Client: This site is a chemical mix: leucines, valines and alanines on packed helices form a greasy surface, while arginines, lysines and acids stand around it. A binder has to fill the oily part without stranding charge or placing like charges together. The target is the Tol-pal system protein YbgF from Mesorhizobium, possibly one domain of it, and the starting binder is a nanobody. Residues are numbered sequentially along each chain, not by an antibody scheme.

Target sequence: MVAALPATDDPEELYRNSYQFILSGDYGTAEQGFRDHIARFPKDAKTADAHYWLGESLLGQQKYRDAAETFLAASKDYPKAKKAPDMLLKLGVSLVGLNQRDVACATFGEIGKRYPNVSGTLKERVKQERALAAC
Starting nanobody sequence: QVQLQESGGGLVQAGGSLRLSCAASGSLGIGSILGWYRQAPGKEREQVAGILNDLITYYADSVKGRFTISRDNDTVYLQMNSLKPEDTAVYYCAARVSEDPRSRESTIYWGQGTQVTVSS

Computed backbone of the complex, before any changes:
Amino acid sequence: MVAALPATDDPEELYRNSYQFILSGDYGTAEQGFRDHIARFPKDAKTADAHYWLGESLLGQQKYRDAAETFLAASKDYPKAKKAPDMLLKLGVSLVGLNQRDVACATFGEIGKRYPNVSGTLKERVKQERALAAC
Amino acid sequence: QVQLQESGGGLVQAGGSLRLSCAASGSLGIGSILGWYRQAPGKEREQVAGILNDLITYYADSVKGRFTISRDNDTVYLQMNSLKPEDTAVYYCAARVSEDPRSRESTIYWGQGTQVTVSS
């Protein structure tokens, strides 16, 4: 099915429209939109976030290898981004989906080392994911 | 198909250092996990260290602070410092590879092993 993303040259509009497909659970269309944003607007202020939502789109489609690779690359390329701790969390979730528990557990542990000041909400999400992975 | 070749093993006195290398040939995806295992005589093979890309590392408790894993492209290294006689084992390079974007399974490839002997 061809995605219903409106054509636009505005990076903010493309991002916002793609994000609406995340909210509706149309992860295929969201993936298409965020890939387009990244390719066309690599220097945009929201490009780090676009990489994150691309990963979420892939994860929502259970494309665990592609999601893991996306979150891994994003974590390396944008270590100071606001969503950088979330990228590591989702890398860990993707690795659990790949049945790679040992490295997933290490990934969850790395969040606290690299990002000691993350929100209490994120700390609780990390704890939950560690428990689900039996870390 | 992945092939792994270890090198750098040998005989060393306690307190000494060795650096193991493992060259991987074949297709490794960005999300492949490389690592080192070891097997002492009469013991089960145990994980020593692993690395995802060059970002996430992990170590067995018995080697923390003494061993360092690192990676340069498709070559993984294990720097072993403050070696003890208990570290005597055959060391195996391993690659855990997911072959299919949608696969929930991975294949573990093993090298042939390299002997490390630590004399007291």

Where does the starting design make contact?

Consultant: Mostly through its three CDR loops. In the second, Leu52, Leu55 and Ile56 cover the greasy helices around target Leu72, Val103 and Ala106, while Asn53 and Asp54 engage target Lys76. The first loop adds Ile30 and Ile33. The third reaches target Tyr64, Arg65 and Gln100. The structures are modelled, and each verdict on binding is computed from how a structure prediction model rated the interface, not measured.

Client: I only have budget for variants that improve binding. Does the pair Gly31Lys and Glu99Asp qualify?

Consultant: It doesn't; predicted binding falls sharply, so the starting design stays the best design so far. Gly31, in the first loop, only grazes target Glu69. Glu99, in the third, uses its backbone to hydrogen-bond target Arg65. With both mutations the model no longer settles on a reliable pose. The old contacts don't explain so large a drop, and the pair can't be split.

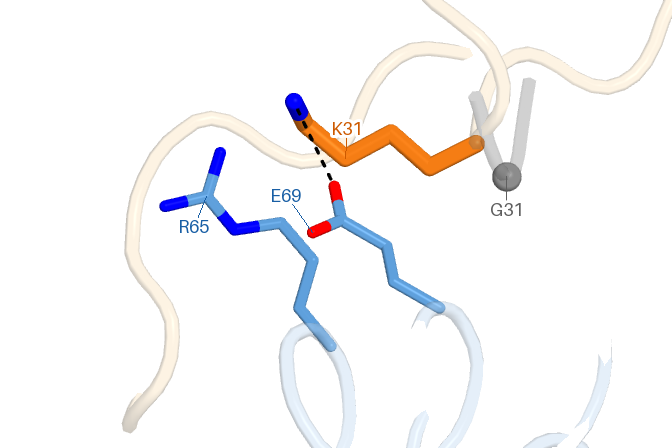
Gly31Lys in close-up, with the old side chain gray, the new one orange, and target Arg65 and Glu69 blue. These views use one predicted model apiece and draw its polar contacts as dashes; the discussion ignores those that don't recur across predictions.

Client: Consider Ile56Thr with Arg102Phe. Does the candidate raise, lower, or preserve binding to the target?

Consultant: It lowers it, by a wide predicted margin, and is not kept. Ile56 lies against target Ala106, Thr107 and Glu110; Arg102, in the third loop, sits close to target Lys63, positive facing positive. The variant has no dependable pose. Threonine is smaller and more polar than isoleucine, which may weaken the greasy contact, but the share owed to each mutation is unknown.

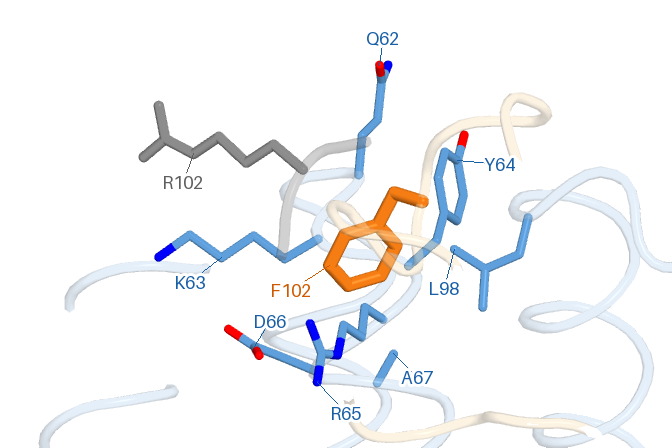
Arg102Phe laid onto the earlier design's pose, with target Gln62, Lys63, Tyr64, Arg65, Asp66, Ala67 and Leu98.

Client: Sort Ser98Asp into one of three bins: stronger binder, weaker binder, or no change.

Consultant: Weaker binder, and by a large predicted step, so serine stays. Ser98, in the third loop, rests on target Arg65 and hydrogen-bonds it through its backbone. An acid beside an arginine looks sensible on charge alone, yet the modelled complex loses its defined pose. The contacts offer no clear reason.

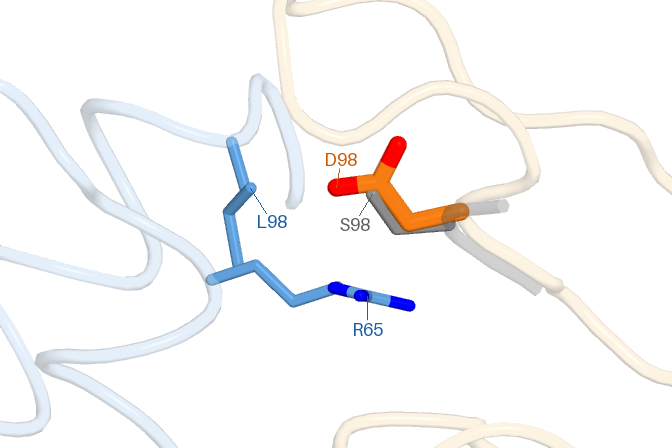
Ser98Asp beside target Arg65 and Leu98.

Client: Describe the binding consequence of the Ile30Val variant.

Consultant: Decline, as predicted, though not one of the drastic ones; isoleucine is retained. Ile30, in the first loop, lies on target Glu69 and Leu72. Valine is equally greasy but one carbon shorter, so it probably covers less of that surface. The model gives no trustworthy pose in which to check this.

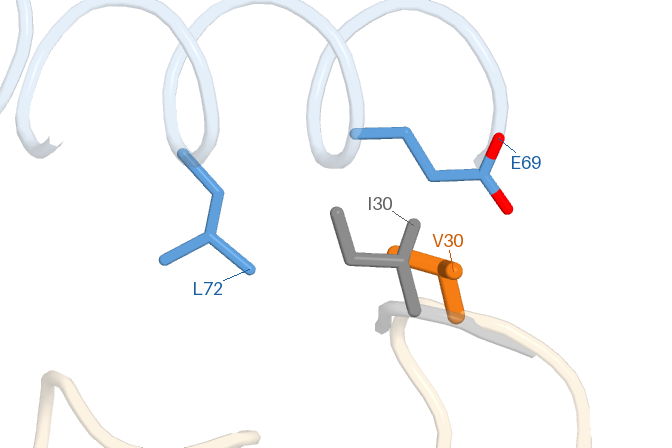
Ile30Val near target Glu69 and Leu72.

Client: Is the combination of Leu52Gln and Glu99Ile a neutral change as far as binding goes?

Consultant: No, it's detrimental, with a steep predicted loss, and neither mutation is carried on. Leu52 in the second loop sits among target Leu72, Leu91, Leu95 and Val103. Glu99 holds target Arg65 by its backbone. No pose for the variant can be relied on. Placing a polar glutamine among greasy residues is a likely contributor, but Glu99Ile came with it, so the blame can't be assigned.

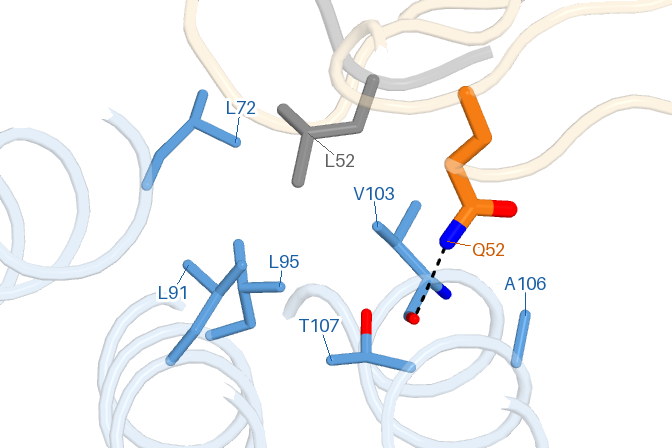
Leu52Gln among target Leu72, Leu91, Leu95, Val103, Ala106 and Thr107.

Client: If you can, please tell me: with the Arg102Tyr variant, does the binder become less sticky toward the target?

Consultant: No, it's predicted to become stickier, a plain gain, so Tyr102 is carried forward in the best design so far. Arg102 had its positive charge near that of target Lys63; Tyr102 lies against the lysine instead. Removing the like-charge clash probably helps. Other contacts shift too: Arg96 now hydrogen-bonds target Gln100, Ile56 reaches target Val103, and Asn53 also rests on target Lys76.

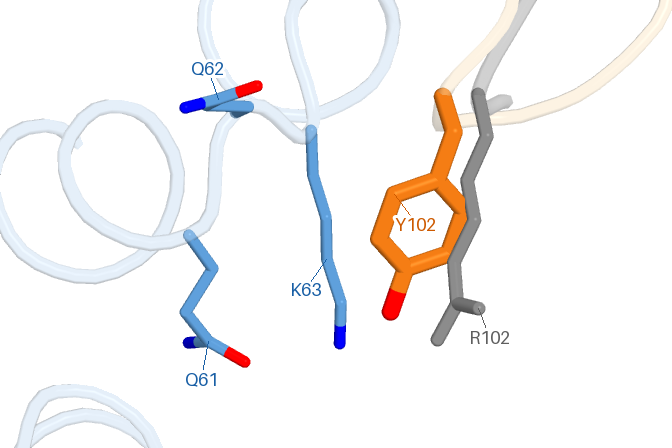
Arg102Tyr with target Gln61, Gln62 and Lys63.

Client: I only have budget for variants that improve binding. Does Leu52Phe, added to the Tyr102 design, qualify?

Consultant: It doesn't; predicted binding goes down a long way, and Leu52 remains. That leucine touches target Leu72, Leu91, Leu95 and Val103. Phenylalanine is also greasy, so loss of oiliness isn't the issue. Its greater bulk may be too much for the space, but without a firm pose for the variant that stays a guess.

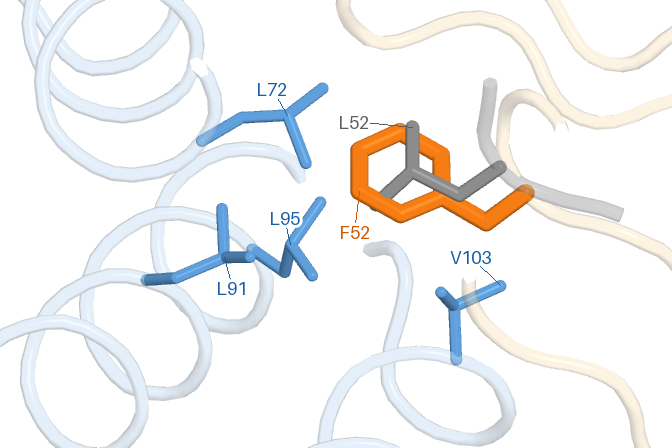
Leu52Phe among target Leu72, Leu91, Leu95 and Val103.

Client: Consider Ile30Asp together with Gly31Arg. Does it raise, lower, or preserve binding to the target?

Consultant: Lowers it, in a plain predicted loss, so both original residues stay. Arg31 does gain a salt bridge with target Glu69, but it also comes close to target Arg65, another positive charge. Asp30 merely brushes target Leu72, where Ile30 had rested on both Leu72 and Glu69. Ile56 also loses its contact with target Val103. The new salt bridge apparently doesn't repay the lost greasy contact, though the two mutations weren't separated.

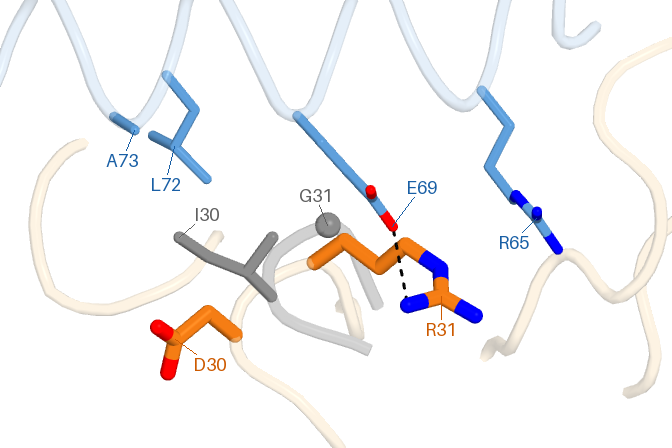
Ile30Asp and Gly31Arg near target Arg65, Glu69, Leu72 and Ala73.

Client: Sort Arg96Tyr into one of the three bins: stronger binder, weaker binder, or no change.

Consultant: Weaker binder, by a plain predicted margin; arginine stays. Arg96, in the third loop, both lies on target Gln100 and hydrogen-bonds it. Tyr96 keeps the first contact but not the second, a probable part of the cost. Farther off, Asn53 no longer rests on target Lys76, and a backbone hydrogen bond between Pro101 and target Arg65 disappears.

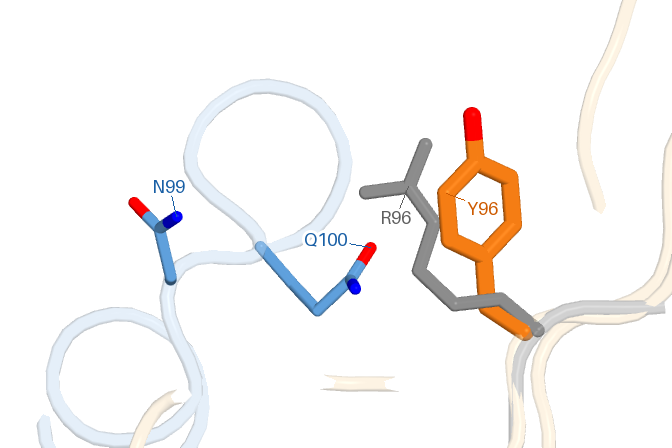
Arg96Tyr with target Asn99 and Gln100.

Client: Describe the binding consequence of the Ile56Met and Arg104Phe variant.

Consultant: Decline, and a severe one by prediction, so neither is adopted. Ile56 touches target Val103, Ala106, Thr107 and Glu110. Arg104, late in the third loop, hydrogen-bonds the backbone of target Gly97 with its side chain and target Asn99 with its backbone. Phenylalanine can't replace that side-chain hydrogen bond, which may matter. Still, the pose is lost and the mutations came together, so the cause is open.

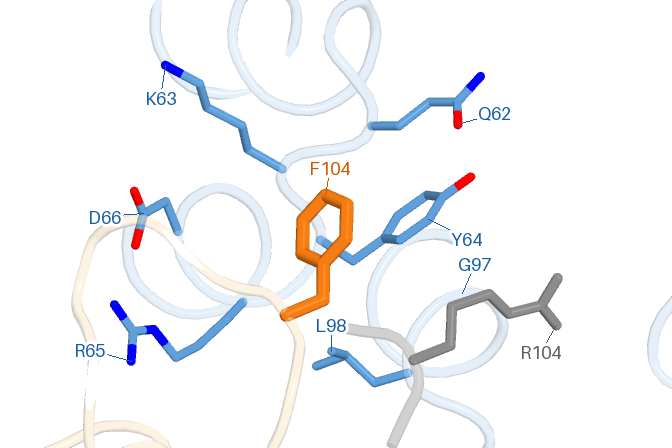
Arg104Phe laid onto the earlier design's pose, with target Gln62, Lys63, Tyr64, Arg65, Asp66, Gly97 and Leu98.

Client: Is Ser98Phe a neutral change as far as binding goes?

Consultant: No, it's beneficial, with a large predicted gain, and Phe98 joins Tyr102 in the best design so far. Ser98 had touched only target Arg65. Phe98 covers Arg65, Leu98 and Gln100, and its backbone hydrogen-bonds Arg65. A large aromatic ring likely suits this patch because it can lie over both the greasy leucine and the longer polar side chains. Arg96 gives up its packing on Gln100 but keeps its hydrogen bond there.

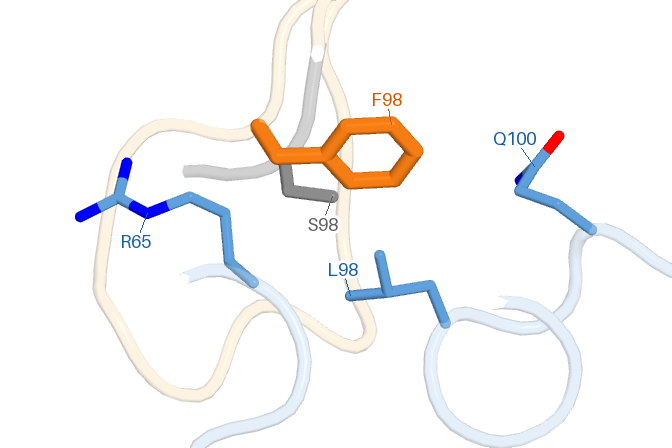
Ser98Phe with target Arg65, Leu98 and Gln100.

Client: If you can, please tell me: with the Phe98Ile variant, does the binder become less sticky toward the target?

Consultant: Yes, less sticky, a plain predicted loss, so phenylalanine stays. Ile98 keeps the backbone hydrogen bond to target Arg65 and still touches Arg65 and Leu98, but no longer reaches Gln100. Ile33 and Pro101 pick up contacts with target Val103 and Arg65, without making up the difference. Isoleucine is greasy but smaller and not aromatic, which fits the loss of reach.

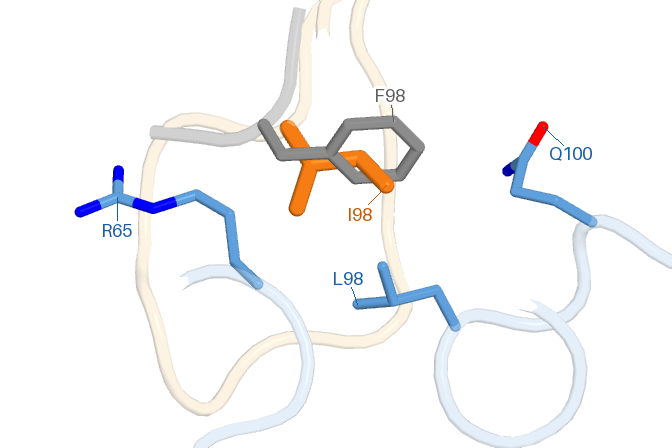
Phe98Ile with target Arg65, Leu98 and Gln100.

Client: I only have budget for variants that improve binding. Does Leu52Arg with Leu55Tyr qualify?

Consultant: It doesn't; the predicted drop is large, and both leucines are kept. Leu52 sits among target Leu72, Leu91, Leu95 and Val103, and Leu55 lies on target Leu72 and Lys76. The model can't place this variant with any certainty. A charged arginine is a poor match for that greasy cluster and may be the main fault, but this pair says nothing firm about Leu55Tyr.

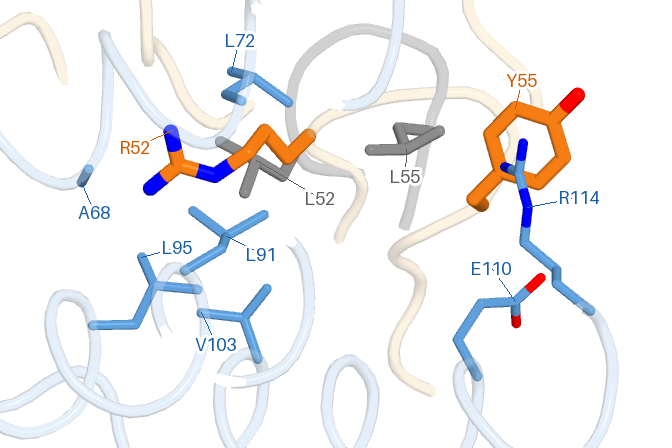
Leu52Arg and Leu55Tyr laid onto the earlier design's pose, with target Ala68, Leu72, Leu91, Leu95, Val103, Glu110 and Arg114.

Client: Consider Asp100Ser. Does it raise, lower, or preserve binding to the target?

Consultant: Preserves it, as far as the prediction can tell. With no gain to justify the swap, Asp100 stays in the best design so far. This third-loop residue only skims target Arg65, and serine does the same. The aspartate's charge seems to add little here.

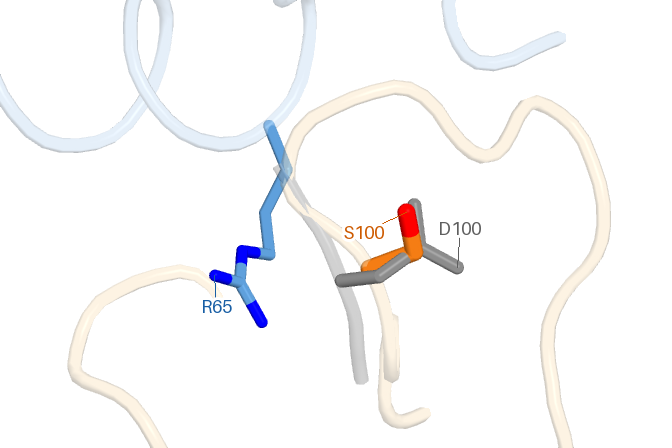
Asp100Ser near target Arg65.

Client: Sort Phe98Gly into one of three bins: stronger binder, weaker binder, or no change.

Consultant: Weaker binder, with a heavy predicted loss, so Phe98 remains. Gly98 still makes the backbone hydrogen bond to target Arg65, but the side-chain contacts with Arg65, Leu98 and Gln100 are gone. The backbone bond alone is evidently not enough. Arg96 rests on Gln100 again but loses its hydrogen bond to it, and Ile33 gains target Val103.

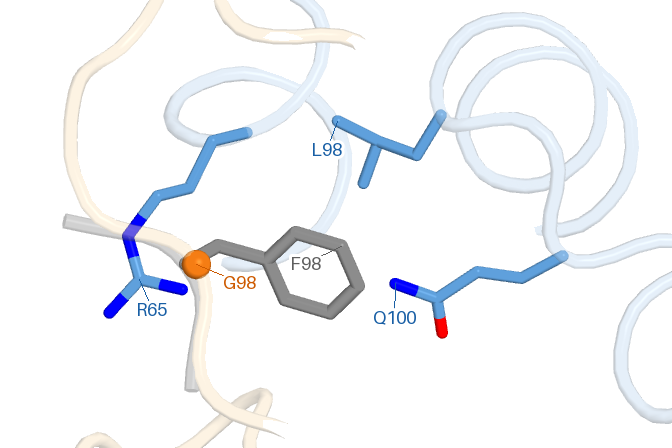
Phe98Gly with target Arg65, Leu98 and Gln100.

Client: Describe the binding consequence of the Leu55Phe and Ser106Pro variant.

Consultant: Improvement, a plain one by prediction, and both mutations are carried forward. Leu55 had touched target Leu72 and Lys76. Phe55 spreads over Leu72, Ser75, Lys76, Leu88, Leu91 and Arg114, with a backbone hydrogen bond to Arg114. Pro106, near the end of the third loop, only skims target Gln100, where Ser106 had no steady contact. The broader ring is the likelier source of the gain, though the two were never tried apart. Gln47 and Tyr58 also gain hydrogen bonds to target Asp102, while a few contacts elsewhere are lost.

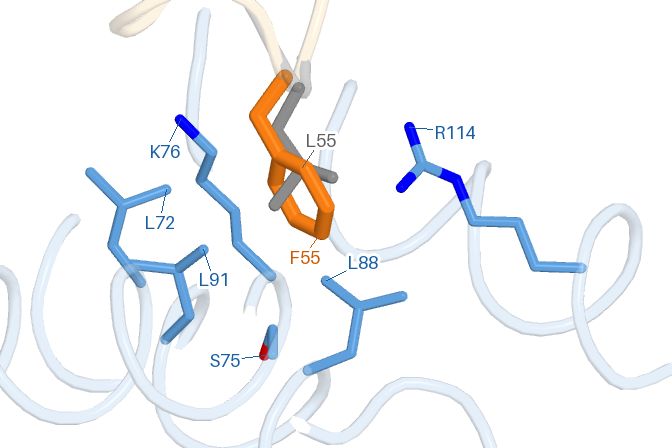
Leu55Phe with target Leu72, Ser75, Lys76, Leu88, Leu91 and Arg114.

Client: Is Ile56Lys a neutral change as far as binding goes?

Consultant: No, it's detrimental, with a very large predicted loss, and isoleucine stays. Ile56 lies on target Ala106, Thr107 and Glu110. Lysine might have been expected to pair with the glutamate, but no credible pose emerges. Putting a charge where a greasy side chain had covered the alanine is the probable problem.

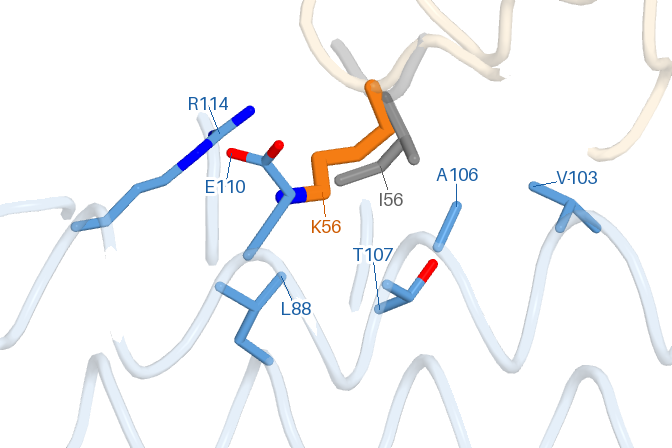
Ile56Lys laid onto the earlier design's pose, with target Leu88, Val103, Ala106, Thr107, Glu110 and Arg114.

Client: Which design is the overall best, then?

Consultant: The one carrying Arg102Tyr, Ser98Phe, Leu55Phe and Ser106Pro. It is predicted to bind far better than the starting nanobody, and its modelled interface is confident. Whether it binds in reality is unknown.

Final nanobody sequence: QVQLQESGGGLVQAGGSLRLSCAASGSLGIGSILGWYRQAPGKEREQVAGILNDFITYYADSVKGRFTISRDNDTVYLQMNSLKPEDTAVYYCAARVFEDPYSREPTIYWGQGTQVTVSS

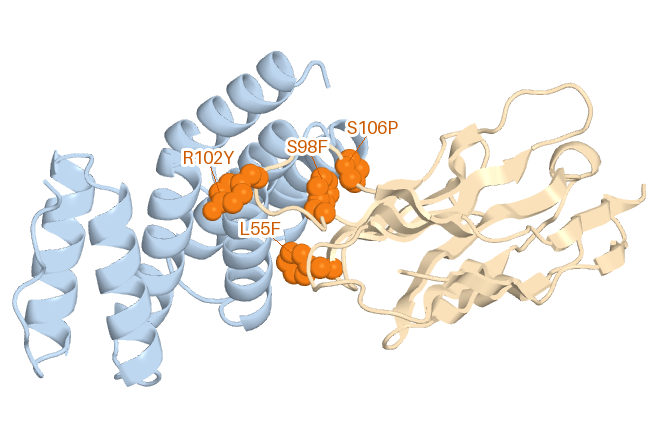
The whole final complex, with the target pale blue, the binder pale orange, and the side chains that differ from the start shown as orange spheres.

Client: What does this target want from a binder?

Consultant: The predictions favor a greasy second loop. Position 52 calls for leucine: phenylalanine alone fails there, and glutamine and arginine fail in pairs. Position 56 calls for isoleucine: lysine alone is very costly, and threonine and methionine appear only in losing pairs. Position 55 seems to want a broad phenylalanine, though that gain arrived with Ser106Pro. In the first loop, isoleucine at 30 is favored even over valine.

In the third loop, position 98 wants a large aromatic: phenylalanine outranks serine, isoleucine and glycine, and aspartate does badly in serine's place. Arginine at 96 is favored over tyrosine, probably for its hydrogen bond to target Gln100. At 102, tyrosine is favored over an arginine crowding target Lys63. Arg104 is worth keeping for its hydrogen bonds, though its replacement was tested only in a pair. Position 100 tolerates a swap to serine.

What to avoid is charge or polarity set against the target's leucines, valines and alanines, and positive charge beside its lysines and arginines. An apparent charge match is no guarantee either: Ser98Asp next to target Arg65 and Ile56Lys next to target Glu110 are both predicted to lose badly.